# Designing a minibinder against EST3

The target is telomere replication protein EST3 from Kluyveromyces lactis.

Target sequence: MPNVVLSSRLTNNDSVFLQEWIKPSVRPYYLKNEKTKFWPEQRELVTDLLEHDIIESAFQTALNPAPQRFVRIVKFHRVNDYTVYATIRDSTALILCYFTVDCVLDYETINNDRITLNTLNTLFVIGNVTLQFWNHRECKLWFNQDFPGLRMVPVLKIEKARMFDRDQISSNVQFEWVYDTLHG

Starting binder: RKEFAEALIEIVEGESKEAREMLKEHLKHLDSVKDKRGLKLFFRVILFQLEQYGVSEETLERVRSRMEKFLEEQ

Structure prediction before any mutation:
């Protein structure tokens, strides 16, 4: 079905629709915290709770009052009481994220549909994005992912998401984790 | 359509530096957009970003109008 291939290969590289923002947004905060040995979430994760406590981060200012960002969801890890744990990407990098209960409920109301496998590789616009740092135990528990070279794992909290374009465009390009760019 | 790109840049000349630079960056990819469906999505992205960067409604309408004219010519 040649007409079904609506992908970046026929019209363009994903960079036409998805700007690179993840690496330049995340790296400065991670490297600053690594240098100063101050991790906002580290103190909250000292407790023996199964759920993660969320601390407002400086990253929120860089993402929330700024223009909303475009992403594609490339993998769903878990859904727990409407909270959706996933991997998203821009044009160059992957990162772990979760869509909050309010985000998911708002999305369902607007689209009369859920954030599900039918939305893989579709174009989303996201907003009210907060950068959090999770310990390795929580990262493994909720995402089944392990990044042992990091002190803490950057994770994006997403409070607003809207479907921008329904075409599911997969890419043969292998995208790197933003985490692979934090060692240096 | 270099002339089209130049027309859009002129329309936003009175807007913020950030908005003008964002538009210029997107327009570098104009020639790589190969079909009308891709152009429509590309233009939707540009209009959304211009709005996010605080471009006035008057300027947005001028951009939209010029984009619609360009699409009719395709």
């Amino acid at each position: 079905m040649p007409n079904v291939v609506l992908s970046s290969r026929l019209t363009n590289n994903d960079s036409v629709f998805l700007q690179e923002w993840i690496k330049p947004s995340v790296r400065p905060y991670y490297l600053k915290n690594e240098k100063t040995k101050f991790w906002p979430e580290q103190r909250e994760l000292v407790t023996d709770l199964l759920e993660h406590d969320i601390i407002e981060s400086a990253f929120q200012t860089a993402l929330n009052p700024a223009p909303q960002r475009f992403v594609r969801i490339v993998k769903f890890h878990r859904v727990n009481d409407y909270t959706v744990y996933a991997t998203i990407r821009d044009s160059t990098a992957l990162i772990l994220c979760y869509f909050t209960v309010d985000c998911v409920l708002d999305y369902e109301t607007i689209n009369n549909d859920r954030i599900t496998l039918n939305t893989l590789n579709t174009l989303f616009v996201i907003g009210n994005v907060t950068l959090q740092f999770w310990n390795h135990r929580e990262c493994k528990l909720w995402f089944n992912q392990d990044f042992p070279g990091l002190r803490m794992v950057p994770v994006l909290k997403i409070e607003k998401a809207r479907m921008f374009d329904r075409d599911q465009i997969s890419s043969n390009v292998q995208f790197e984790w933003v985490y692979d760019t934090l060692h240096g | 359509r270099k002339e089209f790109a130049e027309a859009l840049i002129e329309i936003v000349e009175g807007e913020s530096k950030e908005a003008r630079e964002m538009l210029k960056e997107h327009l570098k990819h104009l020639d790589s957009v190969k079909d009308k469906r891709g152009l429509k999505l590309f233009f939707r992205v540009i209009l959304f970003q211009l709005e996010q960067y605080g471009v006035s409604e008057e300027t947005l309408e001028r951009v939209r109008s010029r984009m619609e004219k360009f699409l009719e010519e395709q």

Every structure and binding outcome here comes from computation rather than experiment.

1. Is the binder mutation Ser32→Ile bad news for binding? No, the prediction is neither good nor bad. In helix 2, serine grazes target Asn12 and Val16, while isoleucine rests against target Asn13 and Val16. The closer fit brings no clear benefit, so the starting binder remains the parent sequence.

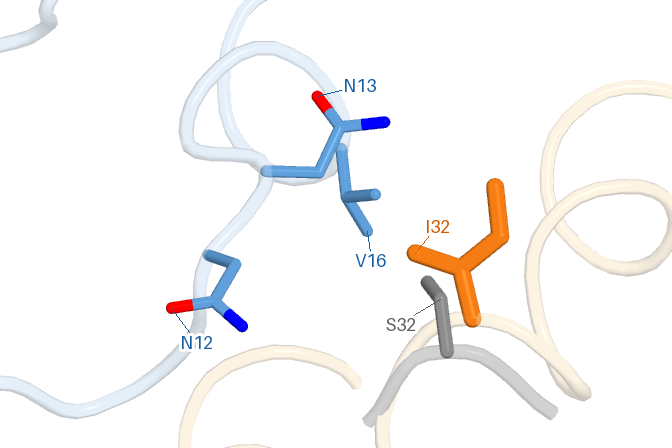
Ser32→Ile near target Asn12, Asn13 and Val16, with the old side chain gray, the new one orange and target residues blue. These views use one predicted model apiece and draw its polar contacts as dashes; the text counts only contacts that most of the models share.

2. Would Arg37→Asp/Arg44→Asn compromise the binder's hold? Yes, severely, in the prediction. These helix 3 arginines form salt bridges with target Asp167 and Asp165, respectively, and the variant has no reliable pose. Removing two positive charges and adding a negative one probably suits this acidic patch poorly, though neither mutation can be blamed alone.

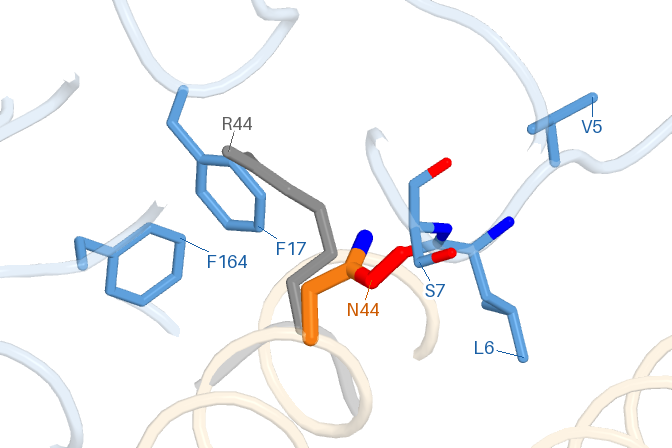
Arg44→Asn near target Leu6, Phe17 and Phe164, with the old binder overlaid on the new pose.

3. Is Gly38→Met/Gln49→Pro likely to strengthen binding? No, predicted binding is far weaker. In the parent sequence, Gly38 brushes target Phe17 and Gln49 lies against target Phe70; the variant cannot be placed with confidence. Methionine may crowd the interface, proline may disrupt helix 3, or both.

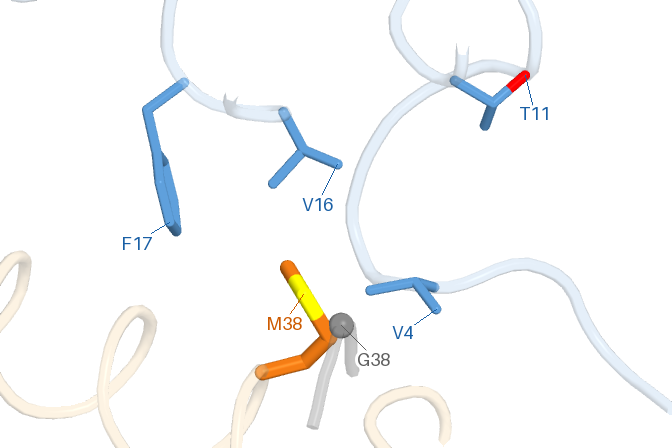
Gly38→Met near target Val4, Thr11, Val16 and Phe17.

4. Can the Asp35→Thr variant out-bind the parent sequence? No, it is predicted to fall short. This loop aspartate has no lasting target contact, whereas threonine hydrogen-bonds to the backbone of target Ser8 and Arg9. The binder also shifts, so the new bonds may come at the expense of the overall fit.

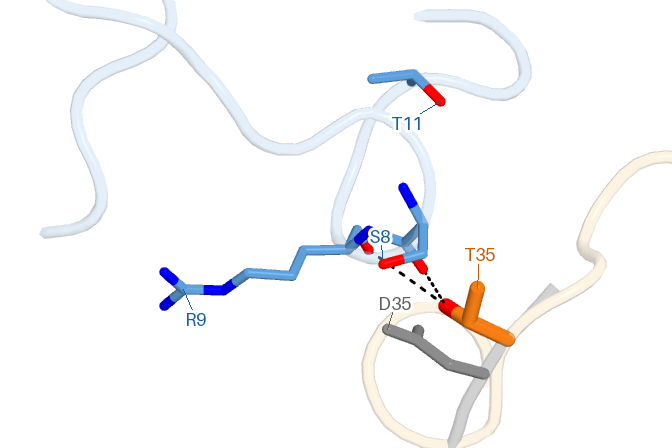
Asp35→Thr near target Ser8, Arg9 and Thr11.

5. Is Val45→Ile bad news for binding? No, the prediction is good news. This helix 3 position keeps target Phe70 and Phe164 and now also reaches target Phe17 and Leu123. The extra carbon probably fills the hydrophobic patch better. Although binder His26 loses its hydrogen bond to target Gln19, this variant becomes the parent sequence.

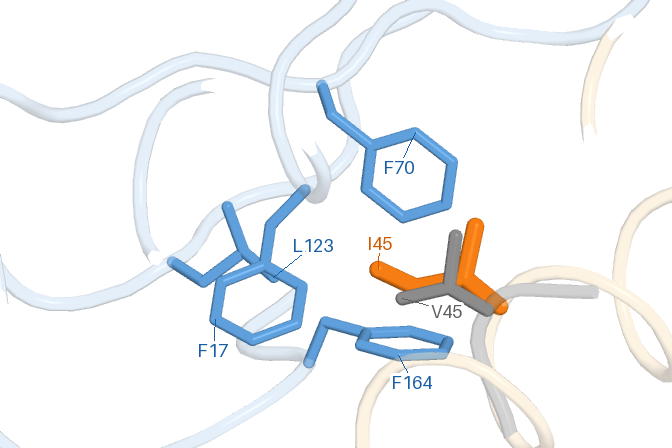
Val45→Ile among target Phe17, Phe70, Leu123 and Phe164.

6. Would His26→Arg/Val63→Ala loosen the hold? Unlikely; the modelled hold tightens slightly, and both mutations carry forward. In helix 2, histidine only skims target Gln19, while arginine hydrogen-bonds to it and to the backbone of target Val16 and Phe17. Position 63, in helix 4, makes no steady contact either way. Arginine's reach plausibly helps, but the two effects are not separated.

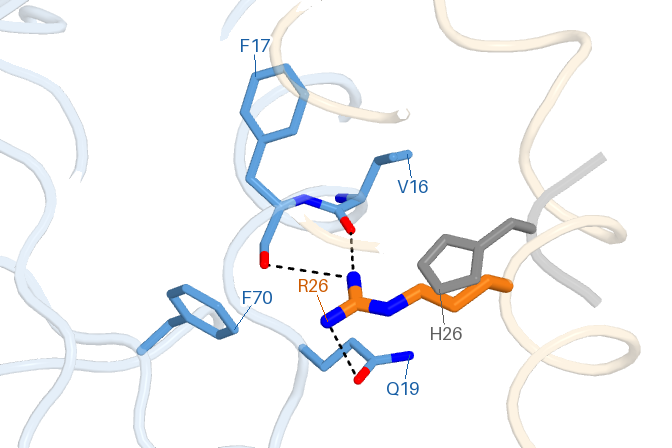
His26→Arg near target Val16, Phe17, Gln19 and Phe70.

7. Is Arg44→Phe likely to strengthen binding? No, it is predicted to weaken it greatly. Arginine lies along target Phe164, hydrogen-bonds to its backbone and pairs with target Asp165. With phenylalanine, no dependable pose emerges. A rigid ring may fit badly where a flexible chain lay.

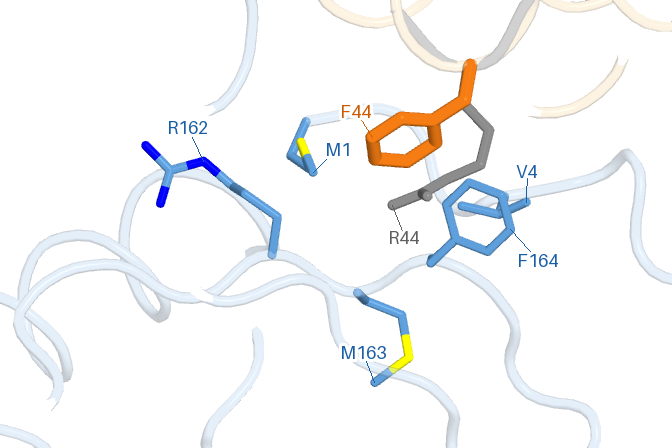
Arg44→Phe near target Arg162, Met163 and Phe164, with the old binder overlaid on the new pose.

8. Can Ser32→Asn/Leu41→Ile out-bind the parent sequence? No, the prediction is a tie, and neither mutation is kept. Asn32, like serine, makes only glancing contact. In helix 3, Ile41 retains target Phe17 and Asp165 but trades target Leu123 and Phe164 for Asp167. New contacts elsewhere, including a salt bridge from binder Asp35 to target Arg9, may offset the lost hydrophobic packing.

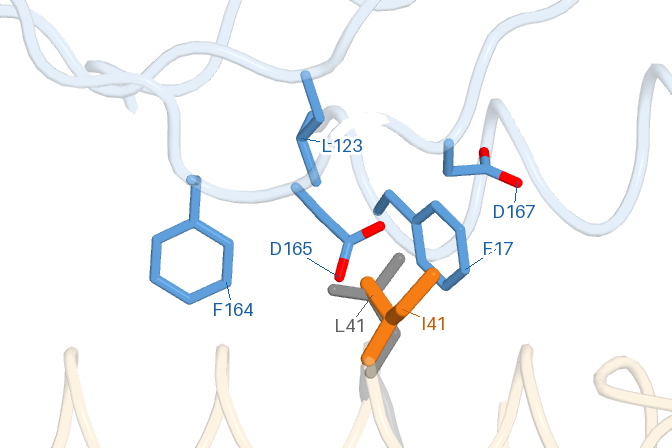
Leu41→Ile near target Phe17, Leu123, Phe164, Asp165 and Asp167.

9. Is Met22→Ile/Phe48→Trp bad news for binding? Yes, predicted binding falls. Position 22, in helix 2, has no steady contact before or after. In helix 3, Trp48 keeps phenylalanine's contacts with target Phe70, Val125 and Phe164 and adds target Gln68. The contacts neither explain the loss nor single out a mutation.

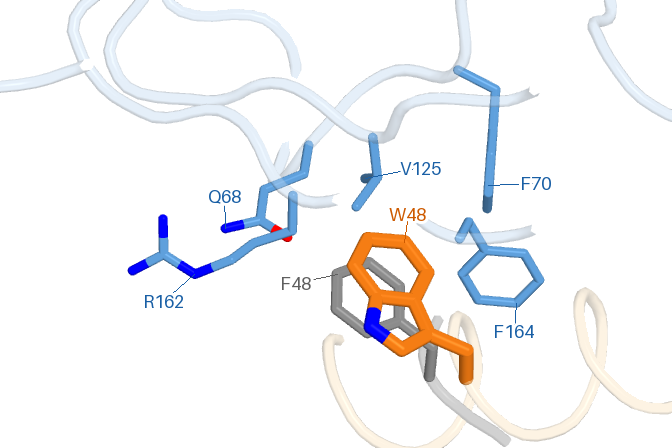
Phe48→Trp near target Gln68, Phe70, Val125 and Phe164.

10. Would Met22→Trp compromise the hold? Yes, the computed hold weakens. Unlike methionine, tryptophan reaches target Gln19 and Pro67, hydrogen-bonding to the former. But the pose moves: binder Arg26 exchanges its bonds to target Val16 and Gln19 for others, and binder His29 leaves target Val16. The bulky ring seems to displace a better arrangement.

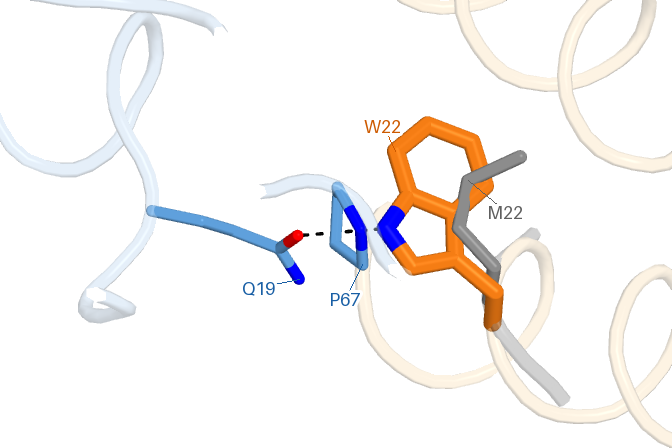
Met22→Trp near target Gln19 and Pro67, with the old binder overlaid on the new pose.

11. Is Arg44→Met likely to strengthen binding? No, it is predicted to be neutral, so arginine stays. Methionine gives up the salt bridge and backbone hydrogen bond, yet still lies against target Phe164 and adds target Met1 and Pro2. This suggests that a long, flexible chain matters more here than charge.

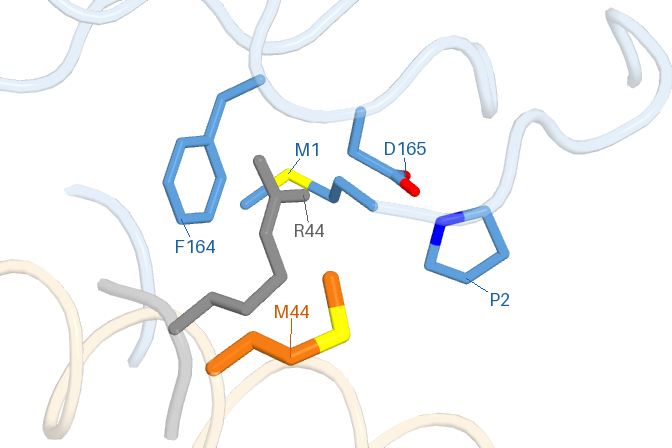
Arg44→Met near target Met1, Pro2, Phe164 and Asp165.

12. Can Arg26→Ile/Ser32→Ile out-bind the parent sequence? No, it falls far short in the prediction. Ile32 meets target Asn12 and Val16, but Ile26 loses all of arginine's hydrogen bonds. The pose shifts, and binder Arg37 parts from target Asp167. Since Ser32→Ile alone is neutral in the starting binder, the short, nonpolar side chain at 26 is the likelier cause.

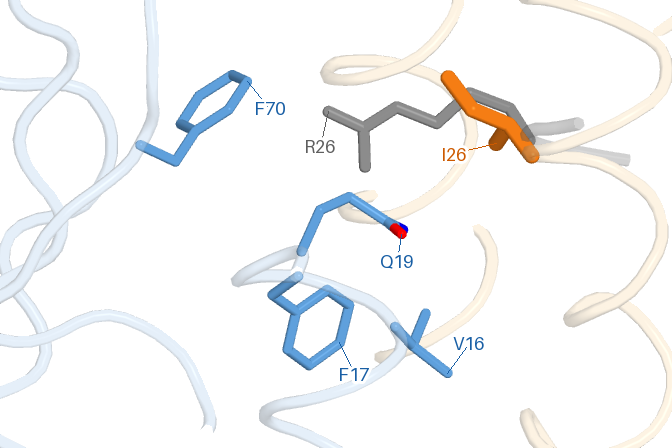
Arg26→Ile near target Val16, Phe17, Gln19 and Phe70.

13. Is Phe42→Ser/Tyr53→Ile bad news for binding? No, predicted binding hardly changes, and the parent sequence stands. Both helix 3 positions lose contact: Ser42 only brushes target Val16, where phenylalanine rested, and Ile53 keeps target Pro67 but not Pro65 or Ala66. Either these rings contribute little, or new contacts with target Asn13 and Arg9 compensate.

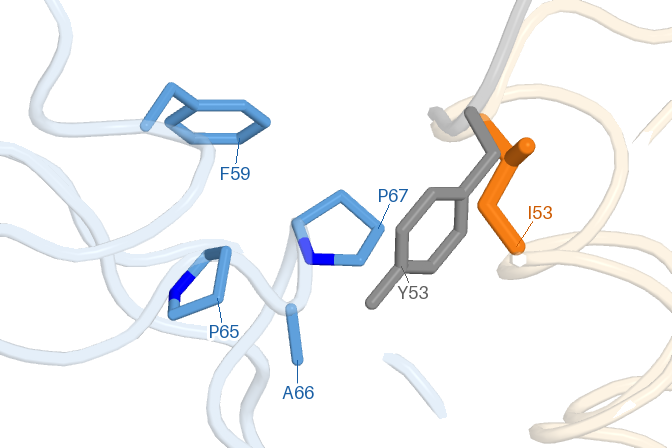
Tyr53→Ile near target Phe59, Pro65, Ala66 and Pro67.

14. Would Gln49→Glu compromise the hold? Unlikely; the modelled hold stays about the same, and glutamine is retained. Glutamate loses the packing and backbone hydrogen bond to target Pro67 but still reaches target Phe70. The two side chains are equally long, which may matter more than their charge.

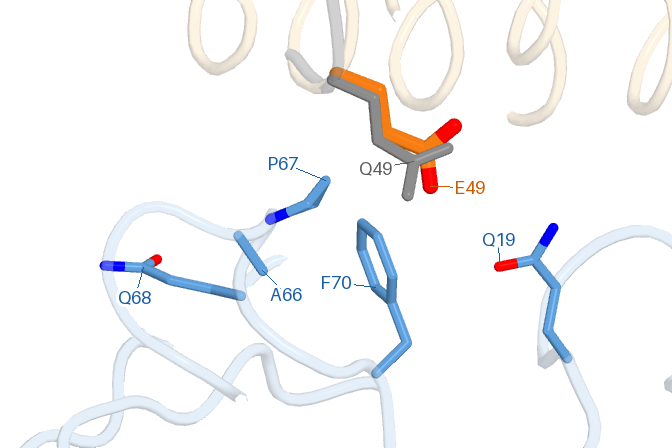
Gln49→Glu near target Gln19, Pro67, Gln68 and Phe70.

15. Is Ile45→Val likely to strengthen binding? No, this reversal weakens predicted binding. Valine keeps target Phe70 and Phe164 but no longer reaches target Phe17. That supports the inference from variant 5 that isoleucine's extra carbon fills useful space among the aromatic rings.

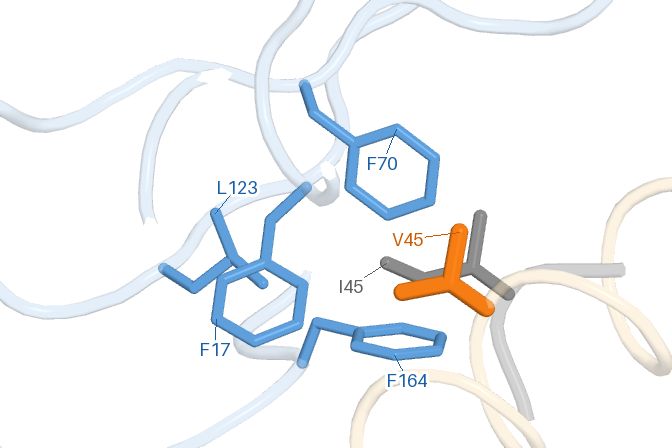
Ile45→Val among target Phe17, Phe70, Leu123 and Phe164.

16. Can Arg44→Trp out-bind the parent sequence? No, it is expected to bind less well. Tryptophan touches target Phe164 but lacks arginine's backbone hydrogen bond and its salt bridge to target Asp165. Methionine loses those too without penalty, so the ring's bulk or stiffness is probably the difficulty.

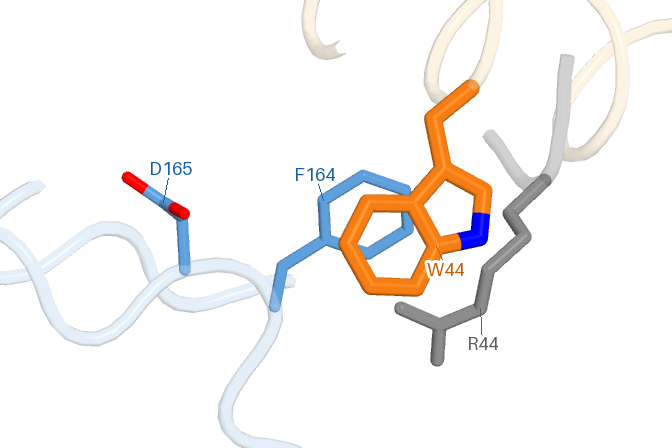
Arg44→Trp beside target Phe164 and Asp165.

17. Is Lys34→Arg bad news for binding? No, it is good news for predicted binding, and the variant becomes the parent sequence. The loop lysine has no steady target contact, and arginine merely grazes target Asn13. Binder Phe42 gains contact with target Phe17, hinting at an indirect effect, but the contacts leave the gain largely unexplained.

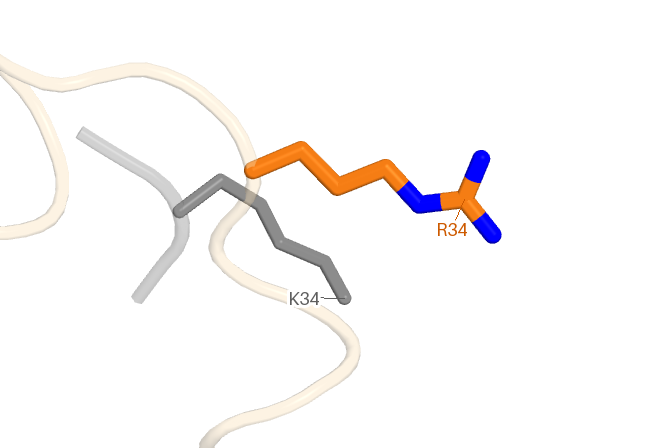
Lys34→Arg, with no target residue close enough to be drawn.

18. Would Gln49→Asn compromise the hold? Yes, the predicted loss is large. Asparagine touches target Pro67 instead of Phe70. Binder Arg26 and Phe42 also lose contacts with target Phe17, and binder Leu41 leaves target Leu123. Given that glutamate is tolerated, the shorter chain probably unsettles the wider interface; the Phe70 contact alone seems an insufficient explanation, as variant 13 loses it and ties.

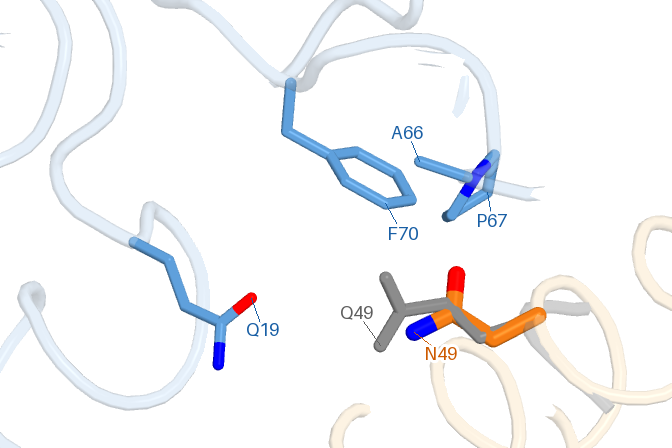
Gln49→Asn near target Gln19, Ala66, Pro67 and Phe70.

19. Is His29→Asn/Ser32→Arg likely to strengthen binding? No, computed binding weakens, and the pair is dropped. In helix 2, Asn29 keeps histidine's contact with target Val16, while Arg32 replaces serine's light touch with packing there and a hydrogen bond to target Ser15. However, binder Leu41 and Phe42 lose target Leu123 and Val16, respectively. Those hydrophobic losses may outweigh the gains, though neither mutation is tested alone.

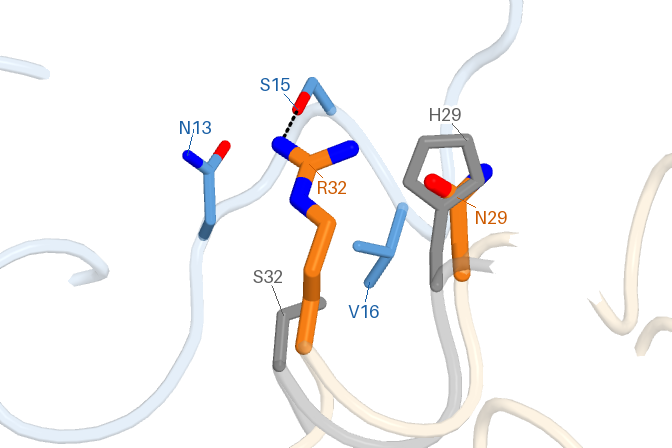
His29→Asn/Ser32→Arg near target Asn13, Ser15 and Val16.

The best design overall is variant 17, carrying His26→Arg/Lys34→Arg/Val45→Ile/Val63→Ala. Its predicted binding is far better than the starting binder's, and its interface is modelled with moderate confidence.

Final binder: RKEFAEALIEIVEGESKEAREMLKERLKHLDSVRDKRGLKLFFRIILFQLEQYGVSEETLERARSRMEKFLEEQ

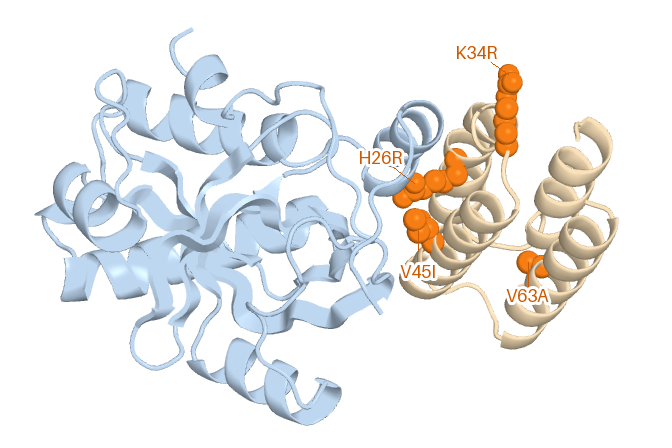
The final complex, with the target pale blue, the binder pale orange and side chains that differ from the start as orange spheres.

Against EST3, the predictions favor a hydrophobic face on helix 3, where binder Leu41, Ile45 and Phe48 cover target Phe17, Phe70, Leu123, Val125 and Phe164. Isoleucine over valine at 45 is the best-supported choice, since it holds in both directions. Beside this face, binder Arg37 and Arg44 pair with target Asp167 and Asp165, although flexible methionine also serves at 44. Binder position 49 does best with the length of glutamine or glutamate.

Outside helix 3, the predictions favor binder Arg26, which donates hydrogen bonds around target Val16, Phe17 and Gln19, and binder Arg34, for less obvious reasons. Binder His29 and Val33 rest on target Val16, while binder positions 32, 42 and 53 tolerate some change. The predictions argue against aromatic rings at binder position 44, asparagine at 49, tryptophan at 22, threonine at 35 and, on the evidence of paired mutations only, isoleucine at 26, proline at 49 or losing Arg37 and Arg44 together. New contacts at the rim are not favored when they shift the binder out of its pose.